Changing a minibinder against a thioesterase domain-containing protein

The target, a thioesterase domain-containing protein from the Terrabacteria group, or possibly one domain of it: MNLLENFGIQVQSVAADRVVLTVTVTDRLKQPYGIVHGGVNAVLAETAASLGANQWLRDHGQDKLAIGLNINTQHLRPVAQGTIKAIATPIKCGRRTQTWRAELYNQDQLTSSSTVILINSHKPEGKPN

The starting binder: SEEEERTLRMLLENLQAQEAVYQEQLAEAEAGGGSPEEIAALRAEIADIQWKMELIREELAEQ

This is the structural model for those sequences.
């Protein structure tokens, strides 16, 4: 079972200019005080940005894979229930790198904002060995 | 572009600093009785950082 299945992440749409993910808040995402772990924000942001960056590469005929190098996440509001909606949009899609913004919403309020920087690489998979 | 190259060099420096921190933590865990799970996790973090640095170095070398 992959990370998306374990977190219950649902891919709503993927385009080179916008990606939408959702996840229903469940107890397995929470810290002991009933608040979603801040690490979930980073996972959603990187996932959304990676899907968009790779779609941009496909749409532009690039035989490359976008690999996340850096995630900078601001945790703006705690999340306790309902649905988290992650929206990723490009800031810059270049030949060597891409930068994407991922914004997370809960109950129509911005709860997290991330900037994701990716490298466009010819290596097929990102595993050590 | 030169902006992209500057970004990659900055990220490489940041990854080098991150690796140094994890290498120190690994050395402490191995010397001071860290759990096998802690050691495995630190090794995985280091490997991931090294892989990302390799991607950057290969891209920069094509100049």

The site combines strands bearing the hydrophobic I67, L69, I117 and I119, a basic stretch around K92, R95 and R96, and a loop running to P128. The binder has 63 residues, so every higher number here belongs to the target, and all others to the binder. At the start, its first helix presents E3 and E4 to the basic stretch and T7, L8 and L11 to the strands. Its second helix lays W51, K52, L55 and I56 against the strands and pairs E59 with R96. All structures and binding outcomes here are computed, not measured.

1. What does N14S, in the first helix, do to the starting design? Result: Computed binding stays about the same. Neither asparagine nor serine keeps a steady contact with the target, so there is little to gain or lose. The starting design remains the running best.

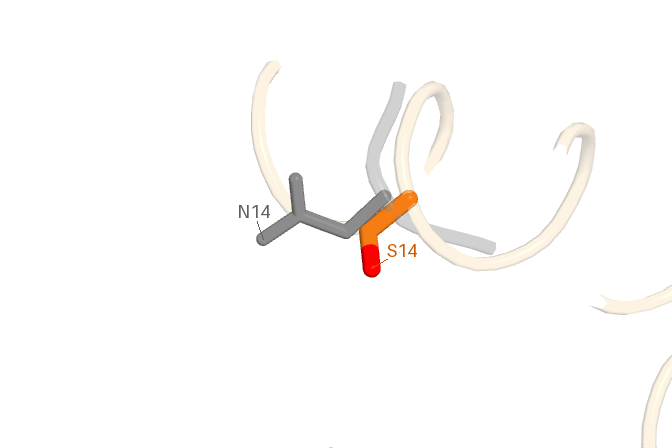
N14S, with no target residue near enough to draw; close-ups show the old side chain in gray, the new in orange and target residues in blue. Here and below, any dashes link polar atoms that lie close in one sampled model; some don't hold up in repeat predictions, and the text doesn't count them.

2. How does the mutant with E5D, L11T and E62A fare? Result: Computed binding goes up sharply, and this becomes the running best. E5 only grazes R96, whereas the shorter D5 forms a salt bridge with it. T11 keeps the leucine's contact with L69 but gives up N70 and I117, and position 62 has no steady contact either way. Elsewhere, Q18 gains a hydrogen bond to N70, K52 gains one to the G68 backbone, and E3 settles against K92, while E4 leaves G94 and W51 leaves G126. The new polar contacts may outweigh the lost packing, but no single change can be credited.

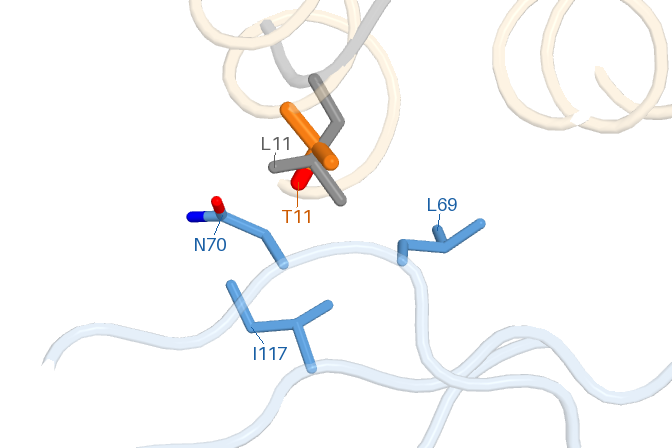
L11T beside target residues L69, N70 and I117.

3. What follows from E3W with I56L? Result: The pair is predicted to diminish binding greatly. In the running best, E3 forms a salt bridge with K92 and I56 rests on L69. The mutant cannot be placed reliably on the target, so its contacts are unknown. Tryptophan cannot replace the charge pair, though the reshaped side chain at 56 may also matter.

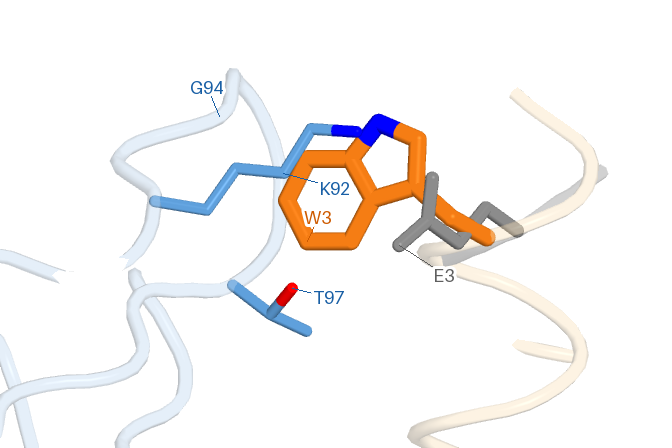
E3W with the target's K92, G94 and T97.

4. What happens when E59D shortens an acid in the second helix? Result: Computed binding is essentially unchanged, and the running best stands. Aspartate retains the salt bridge to R96 and the contact with I119, but no longer lies against R96. New hydrogen bonds, from the S1 backbone to R96 and from Q63 to R95, may offset that loss.

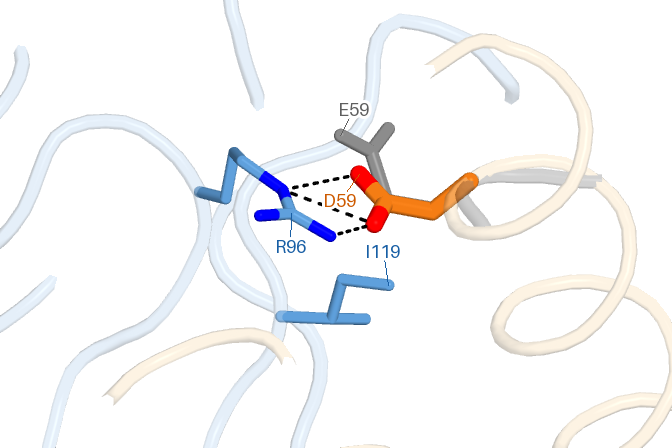
E59D with the target's R96 and I119.

5. What is the effect of K52E and E59F? Result: Computed binding goes down steeply. Beforehand, K52 lies along L69 and hydrogen-bonds to the G68 backbone, while E59 pairs with R96. Glutamate cannot donate lysine's hydrogen bond, and phenylalanine cannot form a salt bridge. Either loss could contribute, but there is no dependable model of the mutant complex.

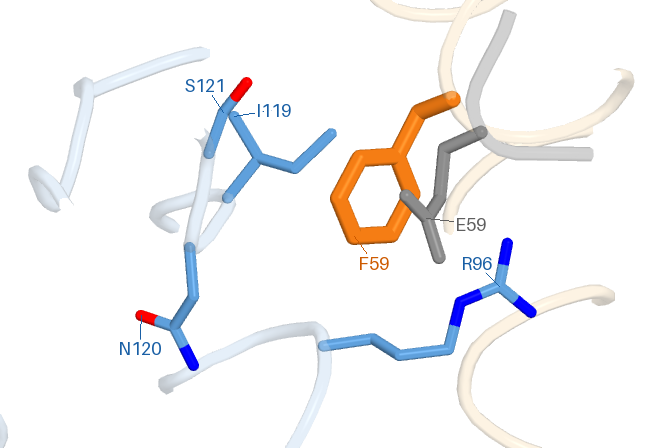
E59F among target residues R96, I119, N120 and S121.

6. How do E4R, D5E and W51A act together? Result: They are predicted to diminish binding severely. In the running best, E4 hydrogen-bonds to the backbone of R95, R96 and T97, D5 pairs with R96, and W51 nestles against I67, P124, K127 and P128. Arginine brings positive charge to a basic loop, and alanine removes a broad aromatic surface. Both are plausible causes, although the mutant's placement is uncertain.

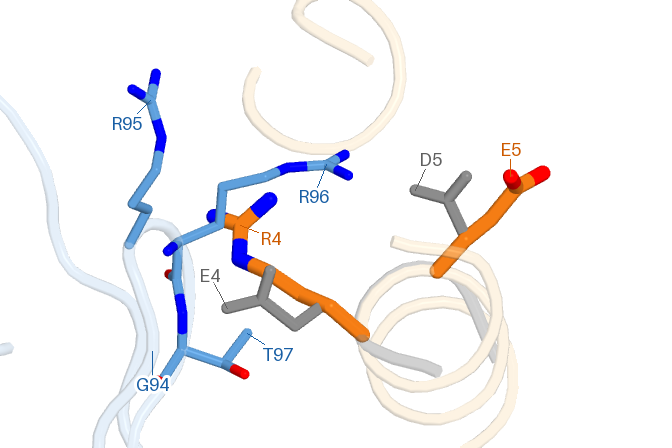
E4R and D5E laid onto the earlier design's pose, near target residues G94, R95, R96 and T97.

7. What about T7H with I56V? Result: Computed binding goes down by a wide margin. T7 ordinarily sits against I117, and I56 against L69. Histidine may be too bulky for the first spot, or valine too short for the second, but no trustworthy bound structure emerges to tell them apart.

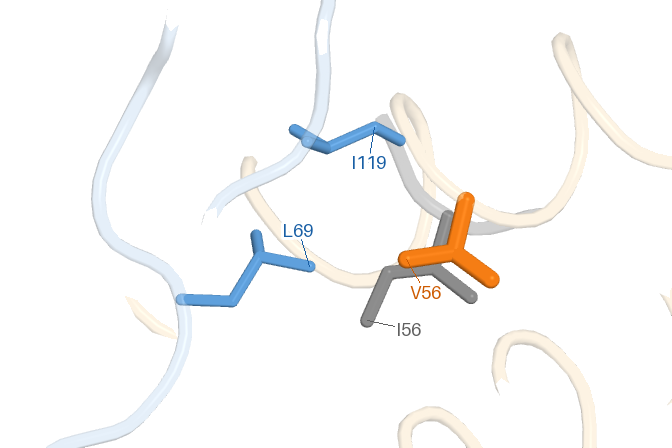
I56V beside the target's L69 and I119.

8. Where does pairing D48L with E59D lead? Result: Computed binding holds roughly level, so neither change is kept. D48, in the second helix, only brushes P128, and leucine finds no steady partner there. D59 again keeps R96 and I119, and the S1 and Q63 hydrogen bonds of mutant 4 reappear, while W51 loses K127 and L55 loses I119.

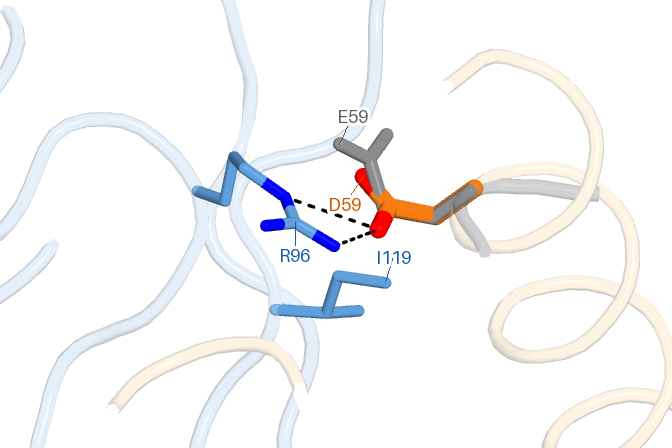
E59D next to target residues R96 and I119.

9. What if D48L is paired with E4Y? Result: This mutant is predicted to diminish binding heavily, and its position on the target is unresolved. Since D48L is tolerated in mutant 8, suspicion falls on E4Y. The carboxylate of E4 suits the backbone NH groups of R95, R96 and T97, an arrangement that a large neutral ring is unlikely to reproduce.

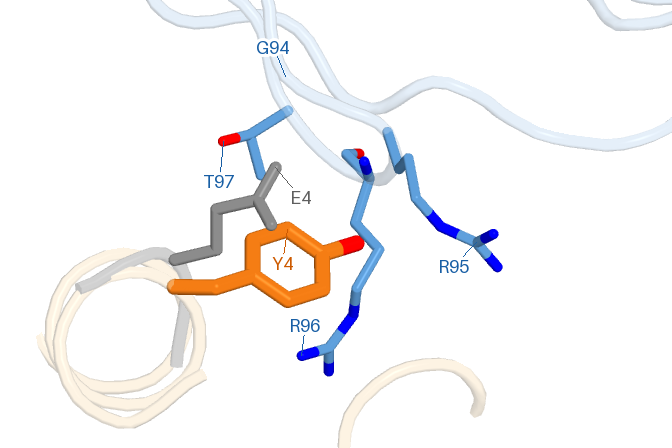
E4Y overlaid on the earlier design's pose, with the target's G94, R95, R96 and T97.

10. What does N14S do in the current running best? Result: Computed binding goes up, and the change is carried forward. Both asparagine and serine merely skim N70, and the only gain is a hydrogen bond from the E59 backbone to R96, far from the change. The contacts do not readily explain why the outcome differs from that of mutant 1.

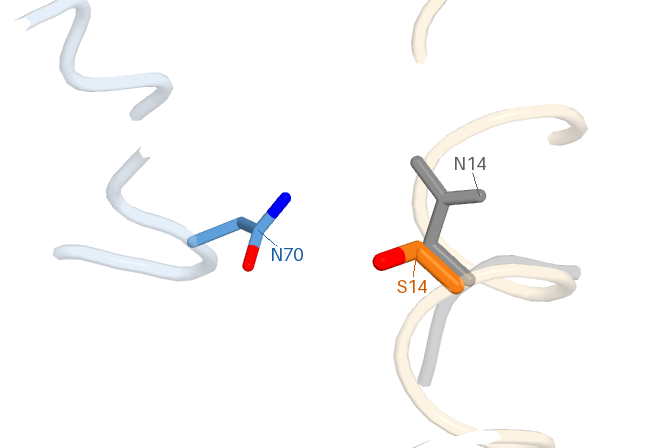
N14S beside the target's N70.

11. How does the binder respond to L8Q and A47M? Result: Its computed binding goes far down. L8 lies against T97 and I119, whereas A47, in the second helix, hardly reaches P128. Putting a polar amide into the leucine's largely hydrophobic niche seems the likelier cause, but the mutant has no reliable placement and A47M cannot be cleared.

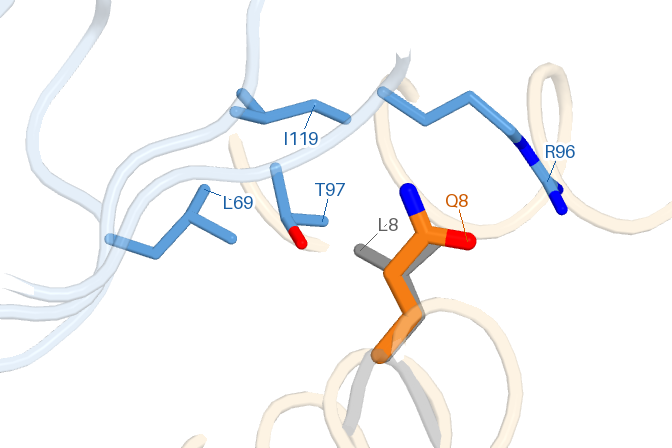
L8Q laid onto the earlier design's pose, among target residues L69, R96, T97 and I119.

12. What comes of E4Y, T11V and Q63Y? Result: Together they are predicted to diminish binding greatly, leaving the bound arrangement uncertain. The changes remove the carboxylate that holds the backbone from R95 to T97, the hydroxyl of the threonine on L69, and the terminal glutamine resting on R96. E4Y is shared with mutant 9, which makes it the leading suspect.

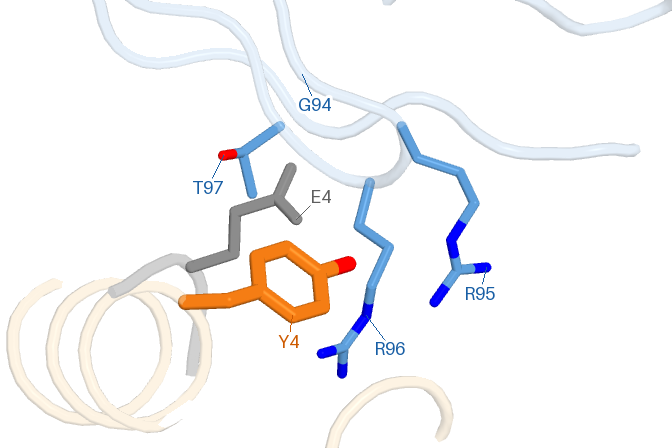
E4Y superimposed on the earlier design's pose, beside the target's G94, R95, R96 and T97.

13. How does E24R combine with E59D? Result: The pair is predicted to boost binding and gives the new running best. Position 24, in the first helix, has no steady target contact before or after. D59 keeps the R96 salt bridge and the I119 contact but loses its packing and backbone hydrogen bond with R96, which now bonds to the S1 backbone. E59D makes little difference in mutants 4 and 8, so R24 or the S14 background may matter; the contacts leave this open.

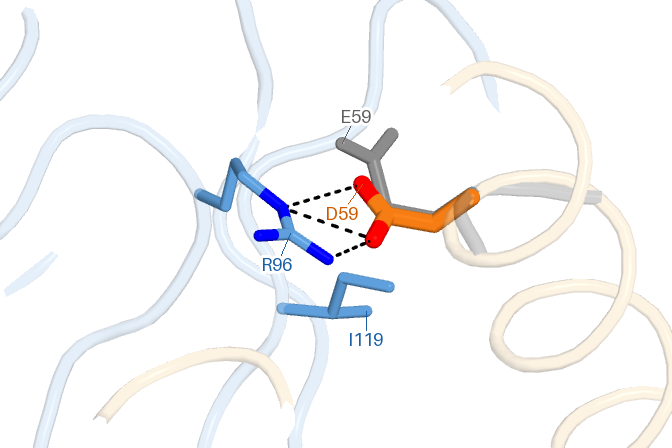
E59D shown with R96 and I119 of the target.

14. What does L55E do on its own? Result: Computed binding goes down sharply. L55, in the second helix, covers I67 and I119. Glutamate leaves both for a hydrogen bond to S121 and a salt bridge with K123, and W51 loses touch with P124. The new polar contacts apparently cannot repay the loss of hydrophobic cover.

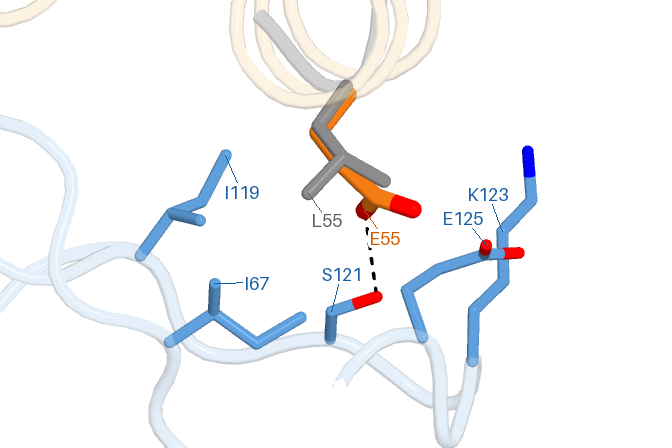
L55E among target residues I67, I119, S121, K123 and E125.

15. What is the outcome of E4Q, Q18R and W51L? Result: The mutant is predicted to diminish binding strongly. Q4 still touches R96, but of the glutamate's hydrogen bonds it keeps only the one to the T97 backbone. R18 loses the hydrogen bond to N70, and L51 holds neither I67 nor the loop from P124 to P128. S1 also releases R96. With several parts of the interface thinned at once, the blame cannot be apportioned.

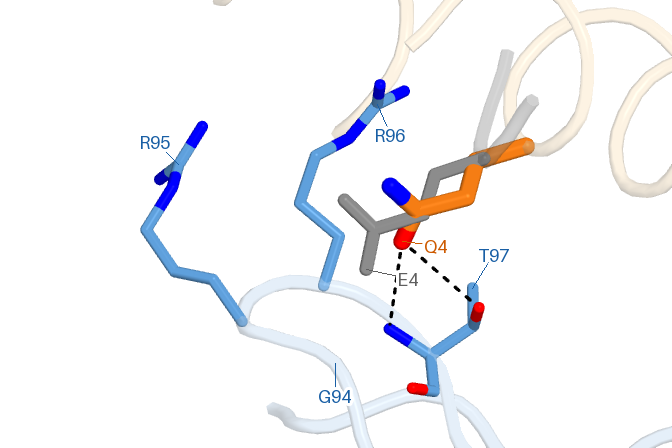
E4Q with target residues G94, R95, R96 and T97.

16. What do D5E, L8Q and I56L produce? Result: Computed binding goes down a long way, and the complex cannot be modelled with confidence. In the running best, D5 pairs with R96, L8 meets T97 and I56 meets L69. L8Q alters the chemistry most, but each change also appears in an earlier mutant that fares poorly, and none is tested alone.

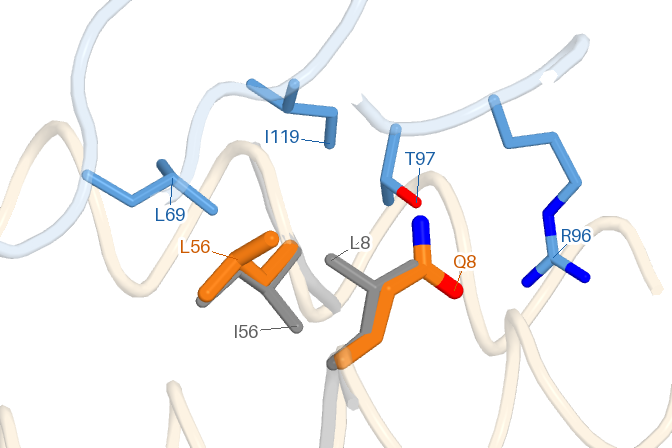
L8Q and I56L laid onto the earlier design's pose, with the target's L69, R96, T97 and I119.

The overall best is mutant 13, carrying E5D, L11T, N14S, E24R, E59D and E62A. Its computed binding is far above that of the start, and its interface is predicted with confidence.

Its sequence: SEEEDRTLRMTLESLQAQEAVYQRQLAEAEAGGGSPEEIAALRAEIADIQWKMELIREDLAAQ

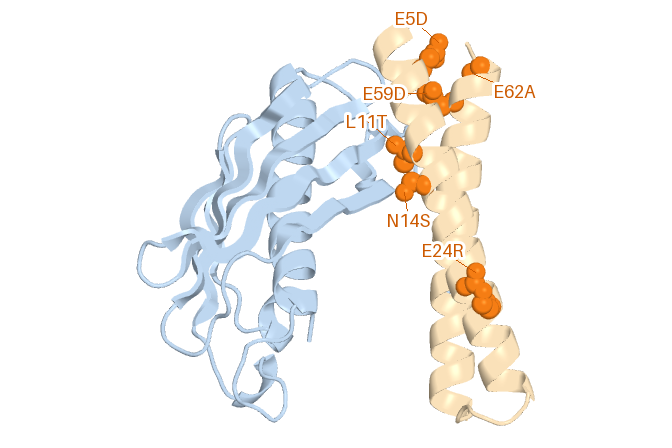
The final complex, with the target in pale blue, the binder in pale orange and side chains that differ from the start as orange spheres.

Against this target, the predictions favor acids facing the basic stretch: E3 for K92, E4 for the backbone from R95 to T97, and D5 plus either acid at 59 for R96. On the strands they favor hydrophobic side chains, most clearly L55 over I67 and I119, with support from combined changes for L8, I56 and a large aromatic at 51. The favored design also has compact threonines at 7 and 11, hydrogen bonds from Q18 to N70 and from K52 to G68, and S14 and R24, whose roles are unexplained.

The predictions argue against an acid at 55, even one that finds new polar partners. Less directly, since these changes come with others, they disfavor replacing E4, trading the acids at 3 or 59 for aromatics, reversing the charge at 52, making position 8 polar and shrinking W51.